# A Binder Design Review for the ATP Synthase Epsilon Chain

The surface covered here is mostly one face of β-strands, greasy in the middle and fringed with charge, together with nearby loops and the chain's basic tail. It belongs to the epsilon chain of a Bacilli ATP synthase, a subunit of the enzyme's rotating central stalk. The binder is a 94-residue minibinder. Nothing here was measured at the bench: structures and outcomes alike are computed.

Target sequence: MKLKIVSPMGQFFEGEVEGFVINTKEGQQTVLEEHIDCLSFFDYSEISILDAVASDPIFVALGYLHLVQNEANIMAQFASTDAEQAERIFERLNKRKQTESRRSDDKRIF

Starting binder sequence: EIEKVSLEEAKKELEENKDNGGVFIFRLKDGTTLLLLFASESYPELFIKAIVKDVEKAKSLIRELAESFGDVESITYYYDKNNKTLYAWITFKN

Structure prediction before any mutation:
């Protein structure tokens, strides 16, 4: 399956993979060939690529996974191979998001 | 659902679904294809993926759509010229 990961800093990954693991708002998902089409949002996740031994782990914050016809597209506000940097940036952004959620604490997530 | 629509039809569809969020795919009459996504629980952050022939025209189109949707705080672009794909991240004020 094809996986592409993009952030404002550029393309972090594009290639054929057997699958990947991502944590979305719906929970942890293992995406393989033949996975159904989906759209899932994430706050923070490590992306673990299956059988991509030479690939560094990728950490993403504030974005979405769009899976259509065996092609996975991930857009994130931030992506990095540095776990500490990614966690720090997410914590800063998540703190702002929690403040905004208190103003609209309805179940507006659909 | 791929339809050829006007920019004004795209704005209307986006406004009508502002509170629901989700994925909107528009194929404009000039051949531009837009994928619009909401990512925020409190206020949507708009993510745009566009297959484009003219990057500057596409940036103008994206700003017009974003401004019709809400008060824009920032827009950041990345252009992947190998795939003729323009990516945009829009953050809205409050």
């Amino acid at each position: 399956m094809k996986l592409k990961i993009v952030s404002p800093m550029g393309q972090f990954f594009e290639g054929e993979v057997e699958g990947f693991v991502i944590n979305t708002k719906e929970g942890q998902q293992t995406v393989l060939e033949e996975h159904i089409d989906c759209l899932s949002f994430f706050d923070y996740s490590e992306i673990s690529i299956l059988d991509a031994v030479a690939s560094d782990p990728i950490f993403v914050a504030l974005g979405y996974l769009h899976l259509v016809q065996n092609e996975a597209n991930i857009m994130a506000q931030f992506a990095s191979t540095d776990a500490e940097q990614a966690e720090r940036i997410f914590e800063r952004l998540n703190k702002r998001k929690q403040t905004e959620s208190r103003r609209s604490d309805d179940k507006r997530i659909f | 659902e791929i339809e050829k629509v006007s920019l004004e039809e795209a704005k209307k569809e986006l406004e009508e679904n502002k509170d629901n969020g989700g994925v909107f795919i528009f194929r404009l009459k000039d051949g531009t294809t837009l994928l619009l996504l909401f990512a925020s629980e409190s206020y949507p952050e708009l993510f745009i993926k566009a297959i484009v022939k003219d990057v500057e025209k596409a940036k103008s189109l994206i700003r017009e759509l974003a401004e019709s949707f809400g008060d824009v705080e920032s827009i950041t672009y990345y252009y992947d010229k190998n795939n003729k794909t323009l990516y945009a991240w829009i953050t809205f004020k409050n």

At the outset, the binder's Trp89 and Tyr87, on its last strand, pack over the target's Val6 and Met75, and Trp89 also hydrogen-bonds to the backbone of the target's Ala76. Phe47 covers the stretch from Leu62 to Tyr64, Leu37 and Val23 lie against Leu39, and Asp80 pairs with Lys4. Each variant below is compared with the incumbent, the best design up to that point.

## 1. G21E, T91Y, F92D

This variant makes three changes to the starting design, and the predicted effect is positive. Gly21, on the first strand, has no steady target contact; Glu21 comes loosely near the target's Lys25, Phe41 and Arg108. On the last strand, Thr91 only grazes Gln77, whereas Tyr91 packs against it and hydrogen-bonds to it. Position 92 has no steady contact before or after. The pose shifts, and both Glu45 and Trp89 lose contacts with Gln77. The new tyrosine may help by offering both an aromatic face and a polar group to Gln77, but the three changes are not separated here. All three carry forward.

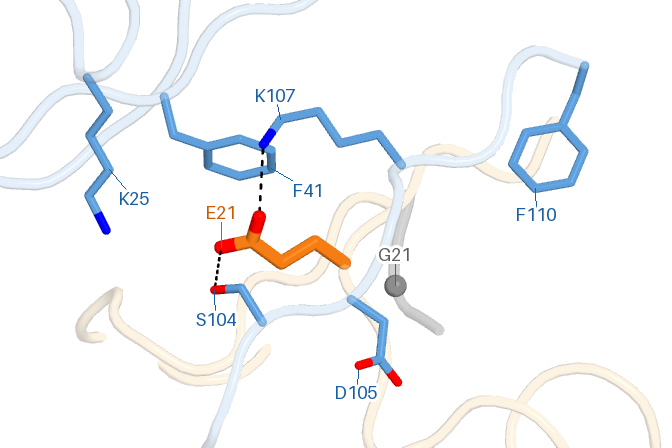
Close-up of G21E, with the old side chain in gray, the new one in orange and the target's Lys25, Phe41, Ser104, Asp105, Lys107 and Phe110 in blue. These views use one predicted model apiece and draw its polar contacts as dashes; only those that persist from model to model count as bonds in the text.

## 2. Y78G

The single change Y78G, on the fourth strand, is predicted to be damaging, so the incumbent stays. Tyr78 packs on the target's Val6, Gly10 and Gln11; Gly78 has no steady contact with any of them. The pose shifts and Tyr87 gains a hydrogen bond to Lys4, which evidently does not compensate. The likely cause is the loss of an aromatic side chain from a partly greasy patch.

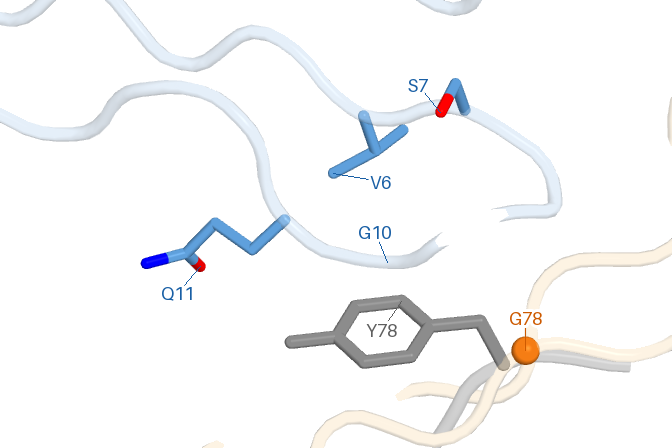
Close-up of Y78G beside the target's Val6, Ser7, Gly10 and Gln11.

## 3. E21G, E45F, Y87L

With these three changes together, the predicted effect is negative, and none is kept. Gly21 gives up the loose contacts of Glu21. At position 45, on the third strand, a glutamate sitting close to the target's like-charged Glu100 becomes a phenylalanine that packs on Leu62 and Gln77. Leu87 still packs on Val6 and Met75, as Tyr87 does. Elsewhere the binder's Tyr43 gains packing on Phe41, while Leu46 and Phe69 gain it on Phe110. On contacts alone this looks like an improvement, so they do not explain the result, and no single change can be blamed.

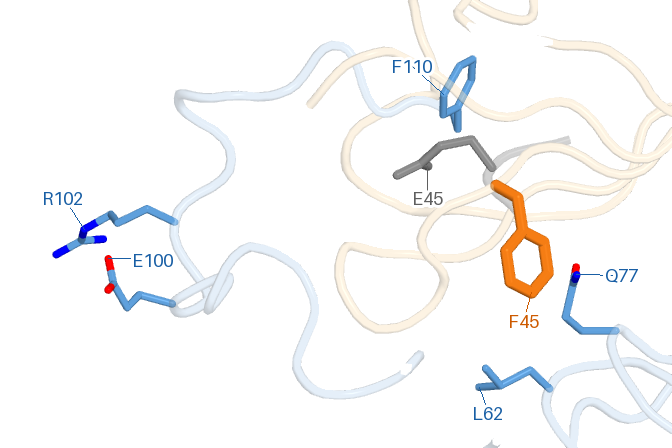
Close-up of E45F beside the target's Leu62, Gln77, Glu100, Arg102 and Phe110.

## 4. V23F

V23F enlarges a greasy side chain on the first strand, and it is predicted to be advantageous. Val23 packs on the target's Leu39 and Phe110; Phe23 keeps Leu39 but not Phe110. The pose shifts, and Tyr43 now packs on Gln77. The larger aromatic surface may suit this greasy area better, though the contact list itself shows a trade more than a clear gain. Phe23 joins the incumbent.

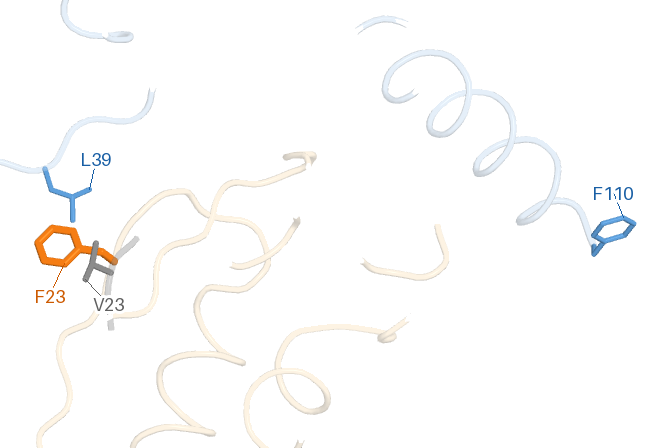
Close-up of V23F beside the target's Leu39 and Phe110.

## 5. Y87W

Swapping one aromatic for a larger one on the last strand, Y87W has a negative predicted effect. Tyr87 packs on the target's Val6 and Met75. Trp87 holds both and adds Lys4 and Asn73, so the contacts do not account for the decline. One possibility is that the bulkier ring fits less comfortably here. Tyrosine remains.

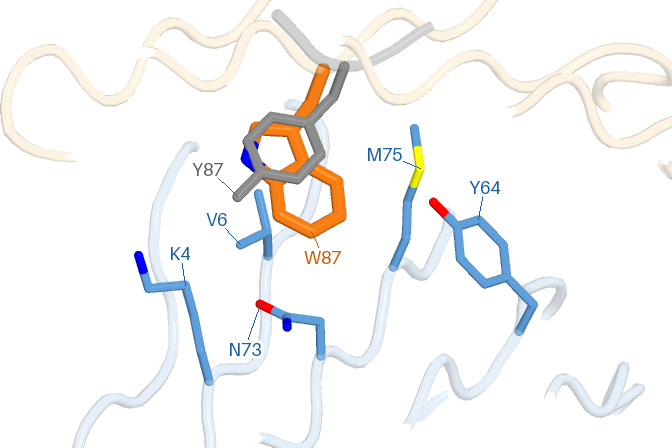
Close-up of Y87W beside the target's Lys4, Val6, Tyr64, Asn73 and Met75.

## 6. E21D, L37G, N83S

Taken together, these changes are predicted to be tolerated: the variant comes out about level with the incumbent, which is retained. Glu21 forms a salt bridge with the target's Lys25 and packs on Phe41, while the shorter Asp21 only approaches Lys25. On the second strand, Leu37 packs on Leu39, Phe41 and Tyr64; Gly37 merely grazes Phe41. In a loop, Asn83 lies loosely near Lys2, Lys4 and Glu14, and Ser83 near Lys4 alone. After a shift in pose, Phe23 gains packing on Ser40, Phe41 and Tyr64, which may offset what is lost.

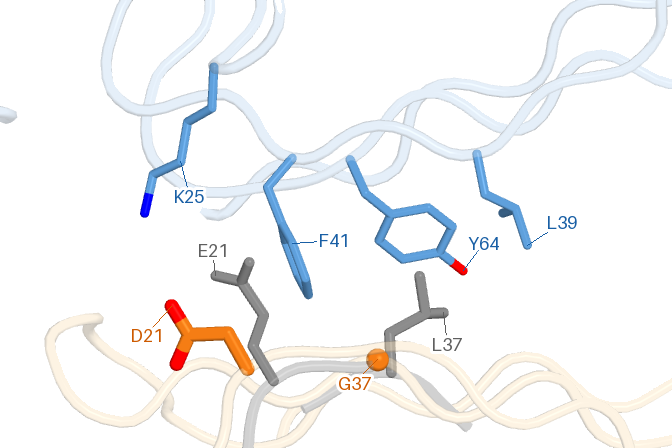
Close-up of L37G and E21D beside the target's Lys25, Leu39, Phe41 and Tyr64.

## 7. F47L, Y87D

This pair of changes is predicted to be severely damaging, and the incumbent stands. Phe47, on the third strand, packs on the target's Gly63, Tyr64 and Met75; Leu47 keeps the last two. Tyr87 packs on Val6 and Met75, but Asp87 reaches only Met75. The binder's Leu37 also loses Leu39, and Tyr43 loses Gln77, despite new contacts from Lys49 to Tyr64 and from Tyr78 to Gln11. A charged aspartate is a poor match for greasy Val6 and Met75, though the share owed to each change is unknown.

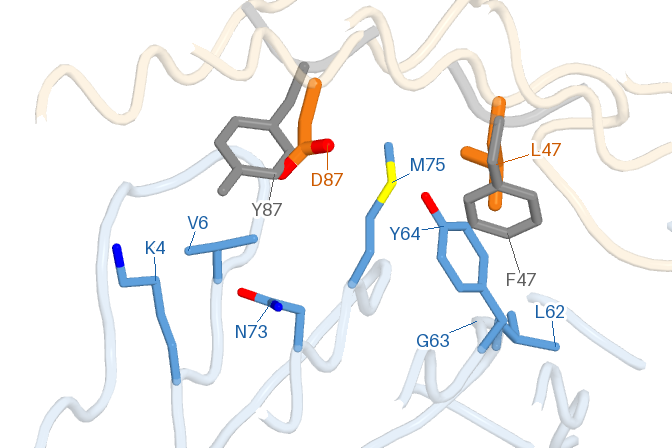
Close-up of F47L and Y87D beside the target's Lys4, Val6, Leu62, Gly63, Tyr64, Asn73 and Met75.

## 8. A88L, N94D

A88L and N94D together bring a large negative predicted effect, and neither is adopted. Ala88, on the last strand, only brushes the target's Met75, and so does Leu88. Position 94, near the chain end, has no steady contact in either form. The pose moves, however: Leu37 loses Phe41, and Tyr43 loses Gln77 and Leu93, while Tyr87 gains a hydrogen bond to Lys4. Since Leu88 wins nothing from the target, its extra bulk may be disturbing the binder itself, but the pair leaves this unproven.

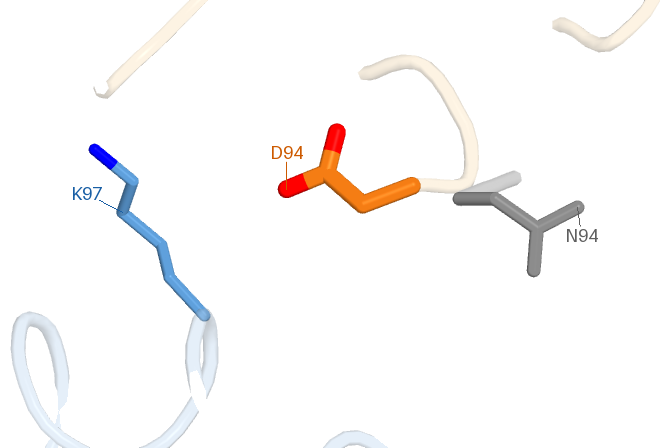
Close-up of N94D near the target's Lys97, with the old binder laid onto the new pose.

## 9. K49F, Y78P, N94G

For this trio the predicted effect is strongly negative, and the incumbent is unchanged. Lys49, on the third strand, sits loosely near the target's Tyr64 and Asn73; Tyr78 packs on Val6, Gly10 and Gln11; Asn94 has no steady contact. The modelled complex no longer settles reliably, so the new side chains' contacts cannot be read. Proline is a plausible contributor, because it lacks the backbone hydrogen that strands use for pairing.

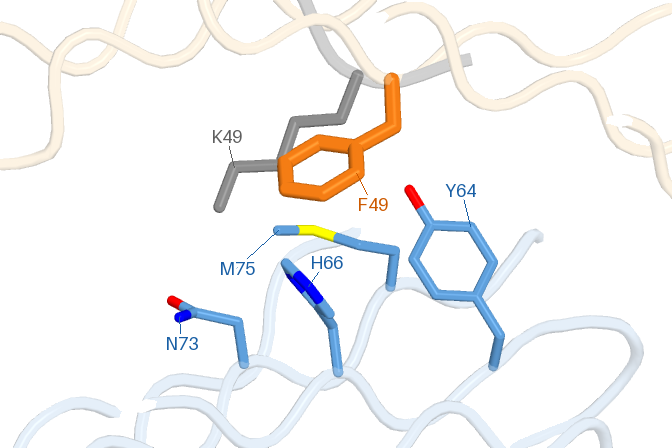
Close-up of K49F beside the target's Tyr64, His66, Asn73 and Met75.

## 10. A88Y, W89M, N94Q

These three changes are predicted to be highly damaging as a set, so none passes into the incumbent. Trp89 packs on the target's Val6, Ser7, Pro8 and Met75 and hydrogen-bonds to the backbone of Ala76. Ala88 only touches Met75 lightly, and Asn94 has no steady contact. No trustworthy placement emerges for the variant. Methionine is greasy but has neither an aromatic ring nor a group suited to replacing tryptophan's hydrogen bond, which may matter; the bundle cannot confirm it.

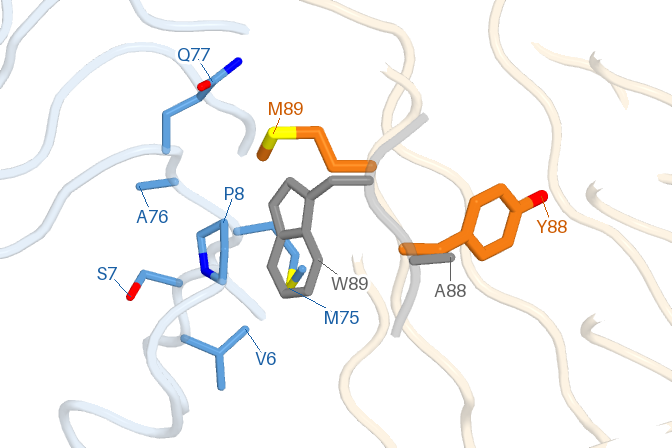
Close-up of W89M and A88Y beside the target's Val6, Ser7, Pro8, Met75, Ala76 and Gln77.

## 11. F23K, Y87G

Here the predicted effect is again strongly negative, and Phe23 and Tyr87 both stay. In the incumbent, Phe23 packs on the target's Leu39, and Tyr87 on Val6 and Met75. The model gives no dependable position for the variant. Replacing one aromatic with a charged lysine and the other with a bare glycine probably strips greasy cover from two places at once, but their effects cannot be told apart.

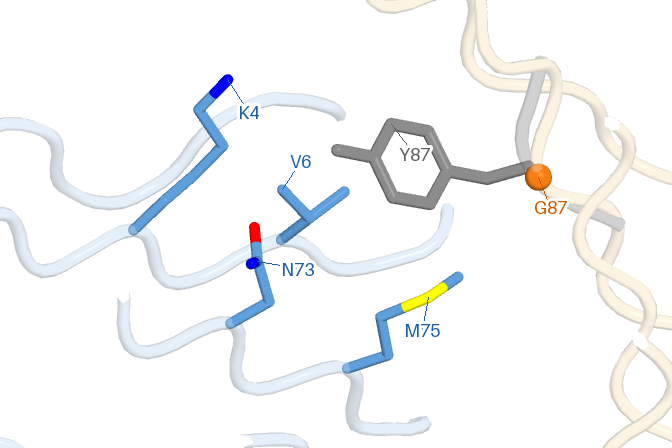
Close-up of Y87G beside the target's Lys4, Val6, Asn73 and Met75.

## 12. W89Y

W89Y stands alone, and it is predicted to be severely damaging. Trp89 has the same broad packing and backbone hydrogen bond described for it above. With Tyr89 the docked arrangement becomes unreliable, so its contacts are unknown. Tyrosine is still aromatic and polar, which suggests that the larger size of tryptophan matters here. The incumbent keeps Trp89.

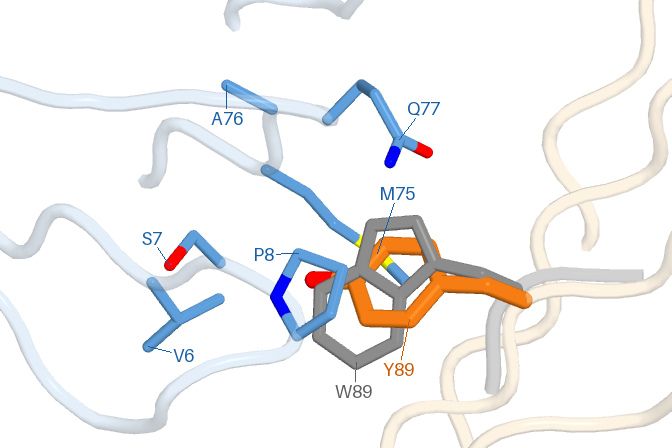
Close-up of W89Y beside the target's Val6, Ser7, Pro8, Met75, Ala76 and Gln77, with the variant laid onto the earlier design's pose.

## 13. Y91D

Changing only position 91, Y91D has a negative predicted effect and is not kept. Tyr91 packs on the target's Gln77 and hydrogen-bonds to it; Asp91 has no steady contact. Ala39 gains packing on Phe41, which does not make up the difference. Aspartate is polar but lacks the aromatic surface that covers Gln77, a likely reason for the loss.

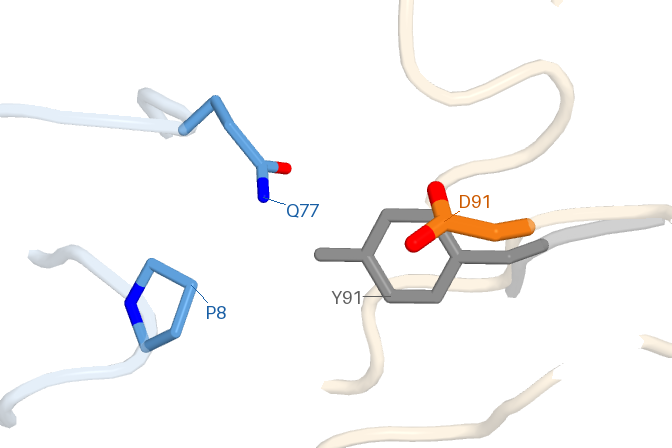
Close-up of Y91D beside the target's Pro8 and Gln77.

## 14. S42N

S42N, in a loop, is predicted to be damaging, and Ser42 remains. The serine only grazes the target's Lys97. The larger asparagine comes loosely near four target residues, Lys25, Asp43, Asn94 and Lys97, without a firm contact to any. These contacts do not explain the decline.

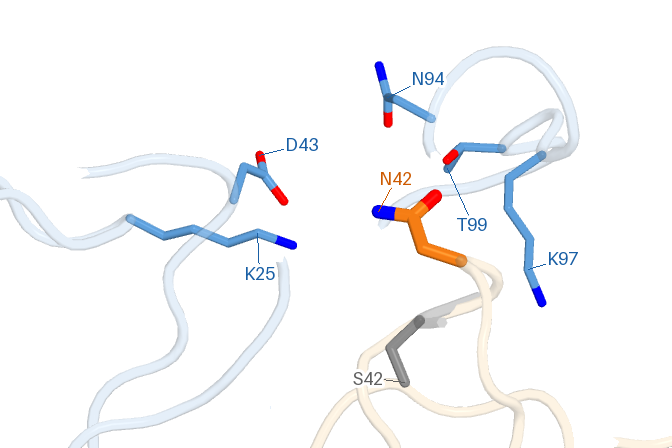
Close-up of S42N beside the target's Lys25, Asp43, Asn94, Lys97 and Thr99.

## 15. K49L

The lone change K49L also has a negative predicted effect, leaving the incumbent in place. Lys49 lies loosely near the target's Tyr64 and Asn73, and Leu49 lightly touches Met75 instead. Nearby, Tyr43 loses Gln77 and Phe47 loses Gly63. A charged, polar end may suit this edge better than a purely greasy one.

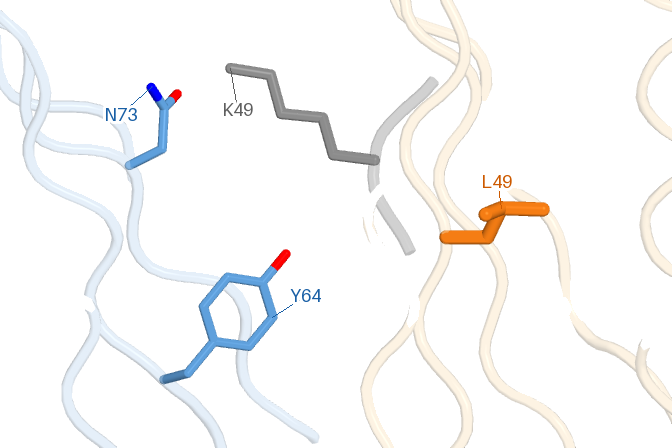
Close-up of K49L beside the target's Tyr64 and Asn73.

## 16. Y91T

Y91T restores the starting residue at position 91, and it is predicted to be damaging. Thr91 gives up the packing and hydrogen bond to the target's Gln77 and merely brushes Arg96. Trp89 gains packing on Gln77, but Tyr43 loses both Gln77 and Leu93. Threonine is polar but small, so it probably cannot cover Gln77 as tyrosine does. Tyr91 stays.

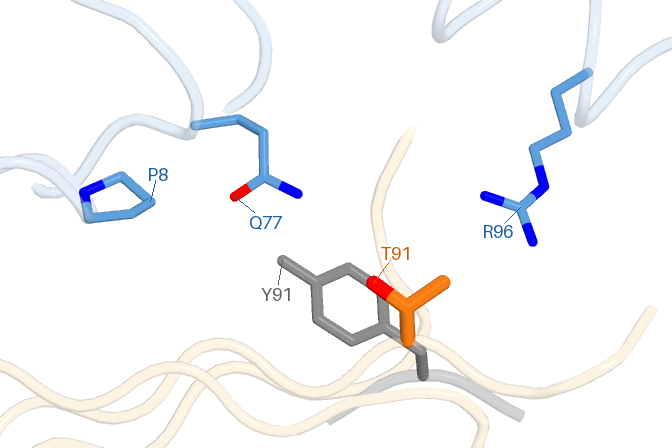
Close-up of Y91T beside the target's Pro8, Gln77 and Arg96.

## 17. N83R, N94Q

With N83R and N94Q combined, the predicted effect is positive, and both enter the incumbent. Asn83 sits loosely near the target's Lys2, Lys4 and Glu14. Arg83 forms salt bridges with Glu14 and Glu71, although it also lies close to the like-charged Lys2 and Lys4. Asn94 has no steady contact, while Gln94 packs on Glu100. The attraction to the two glutamates may outweigh the repulsion from the lysines, but the changes are not tested apart.

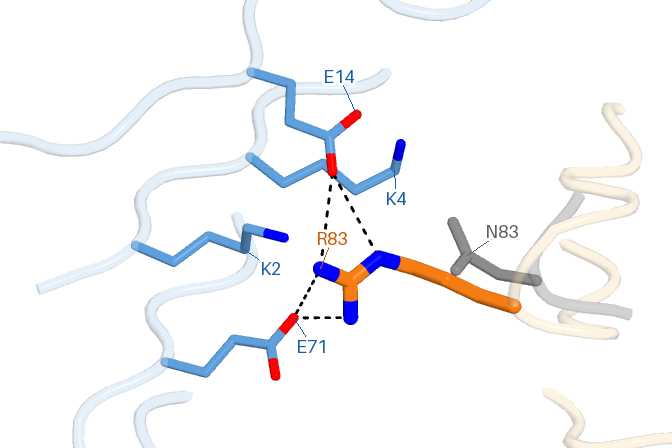
Close-up of N83R beside the target's Lys2, Lys4, Glu14 and Glu71.

## 18. L37G

L37G returns, now by itself, and is predicted to be advantageous. Leu37 packs on the target's Leu39, Phe41 and Tyr64; Gly37 only grazes Phe41. The pose shifts, bringing Ile2 onto Ile109, Glu13 onto Phe110 and Phe23 onto Ser40. In exchange, Glu41's backbone hydrogen bond to Lys97, Arg83's salt bridge with Glu71 and Tyr87's packing on Lys4 disappear. Removing the bulk of leucine may let the binder settle closer elsewhere. Gly37 is carried forward.

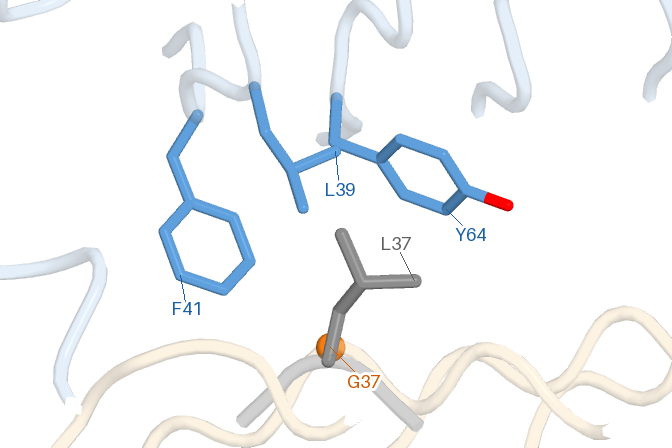
Close-up of L37G beside the target's Leu39, Phe41 and Tyr64.

## The best design

The incumbent after L37G is the best design overall, and its predicted gain over the start is large. It carries G21E, V23F, L37G, N83R, T91Y, F92D and N94Q, and its interface is modelled with confidence.

Final binder sequence: EIEKVSLEEAKKELEENKDNEGFFIFRLKDGTTLLLGFASESYPELFIKAIVKDVEKAKSLIRELAESFGDVESITYYYDKNRKTLYAWIYDKQ

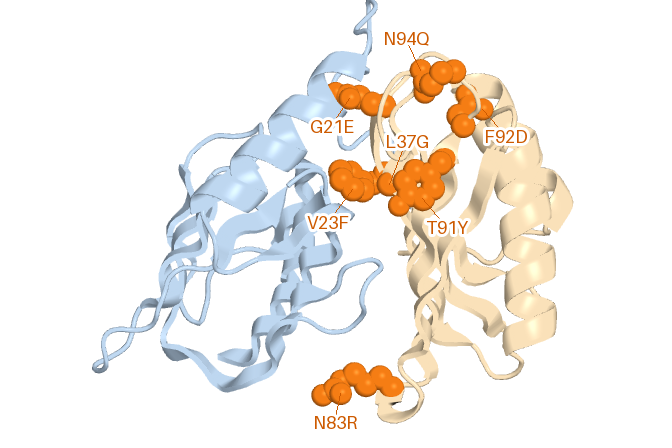
The whole final complex, with the target in pale blue, the binder in pale orange and the side chains that differ from the start as orange spheres.

## What this target wants from a binder

The predictions favor a broad aromatic surface over the target's greasy strands. Position 89 makes the clearest demand: tryptophan, over Val6, Ser7, Pro8 and Met75, with even tyrosine predicted to be much worse. Position 91 wants tyrosine for Gln77; aspartate and threonine each fall short alone. Tyrosine is also favored at 78, where glycine alone is damaging, and at 87, where tryptophan alone is. The other replacements at those two positions fail only in company, so they weigh less.

On the first strand, phenylalanine at 23 is favored over valine, and in the final model it spans Leu39, Ser40, Phe41, Tyr64 and Asp106. Glycine at 37 is favored once the rest of the design is in place, a reminder that giving up a contact can pay if the pose improves. Phenylalanine at 47 covers much of the same greasy surface, but its replacement is tried only alongside Y87D.

Around the edges, charge should find its opposite. Glu21 pairs with Lys25, and Arg83 with Glu14, though neither benefit is isolated. Lysine at 49 is favored over leucine, and in the final model it hydrogen-bonds to His66.

The predictions advise against shrinking the aromatics at 78, 89 and 91, and against enlarging Ser42 to asparagine. Bulk at 88 is best avoided too, more tentatively, since both larger residues there arrive with other changes. Finally, added contacts alone are a poor guide: several variants gain them and are still predicted to be worse.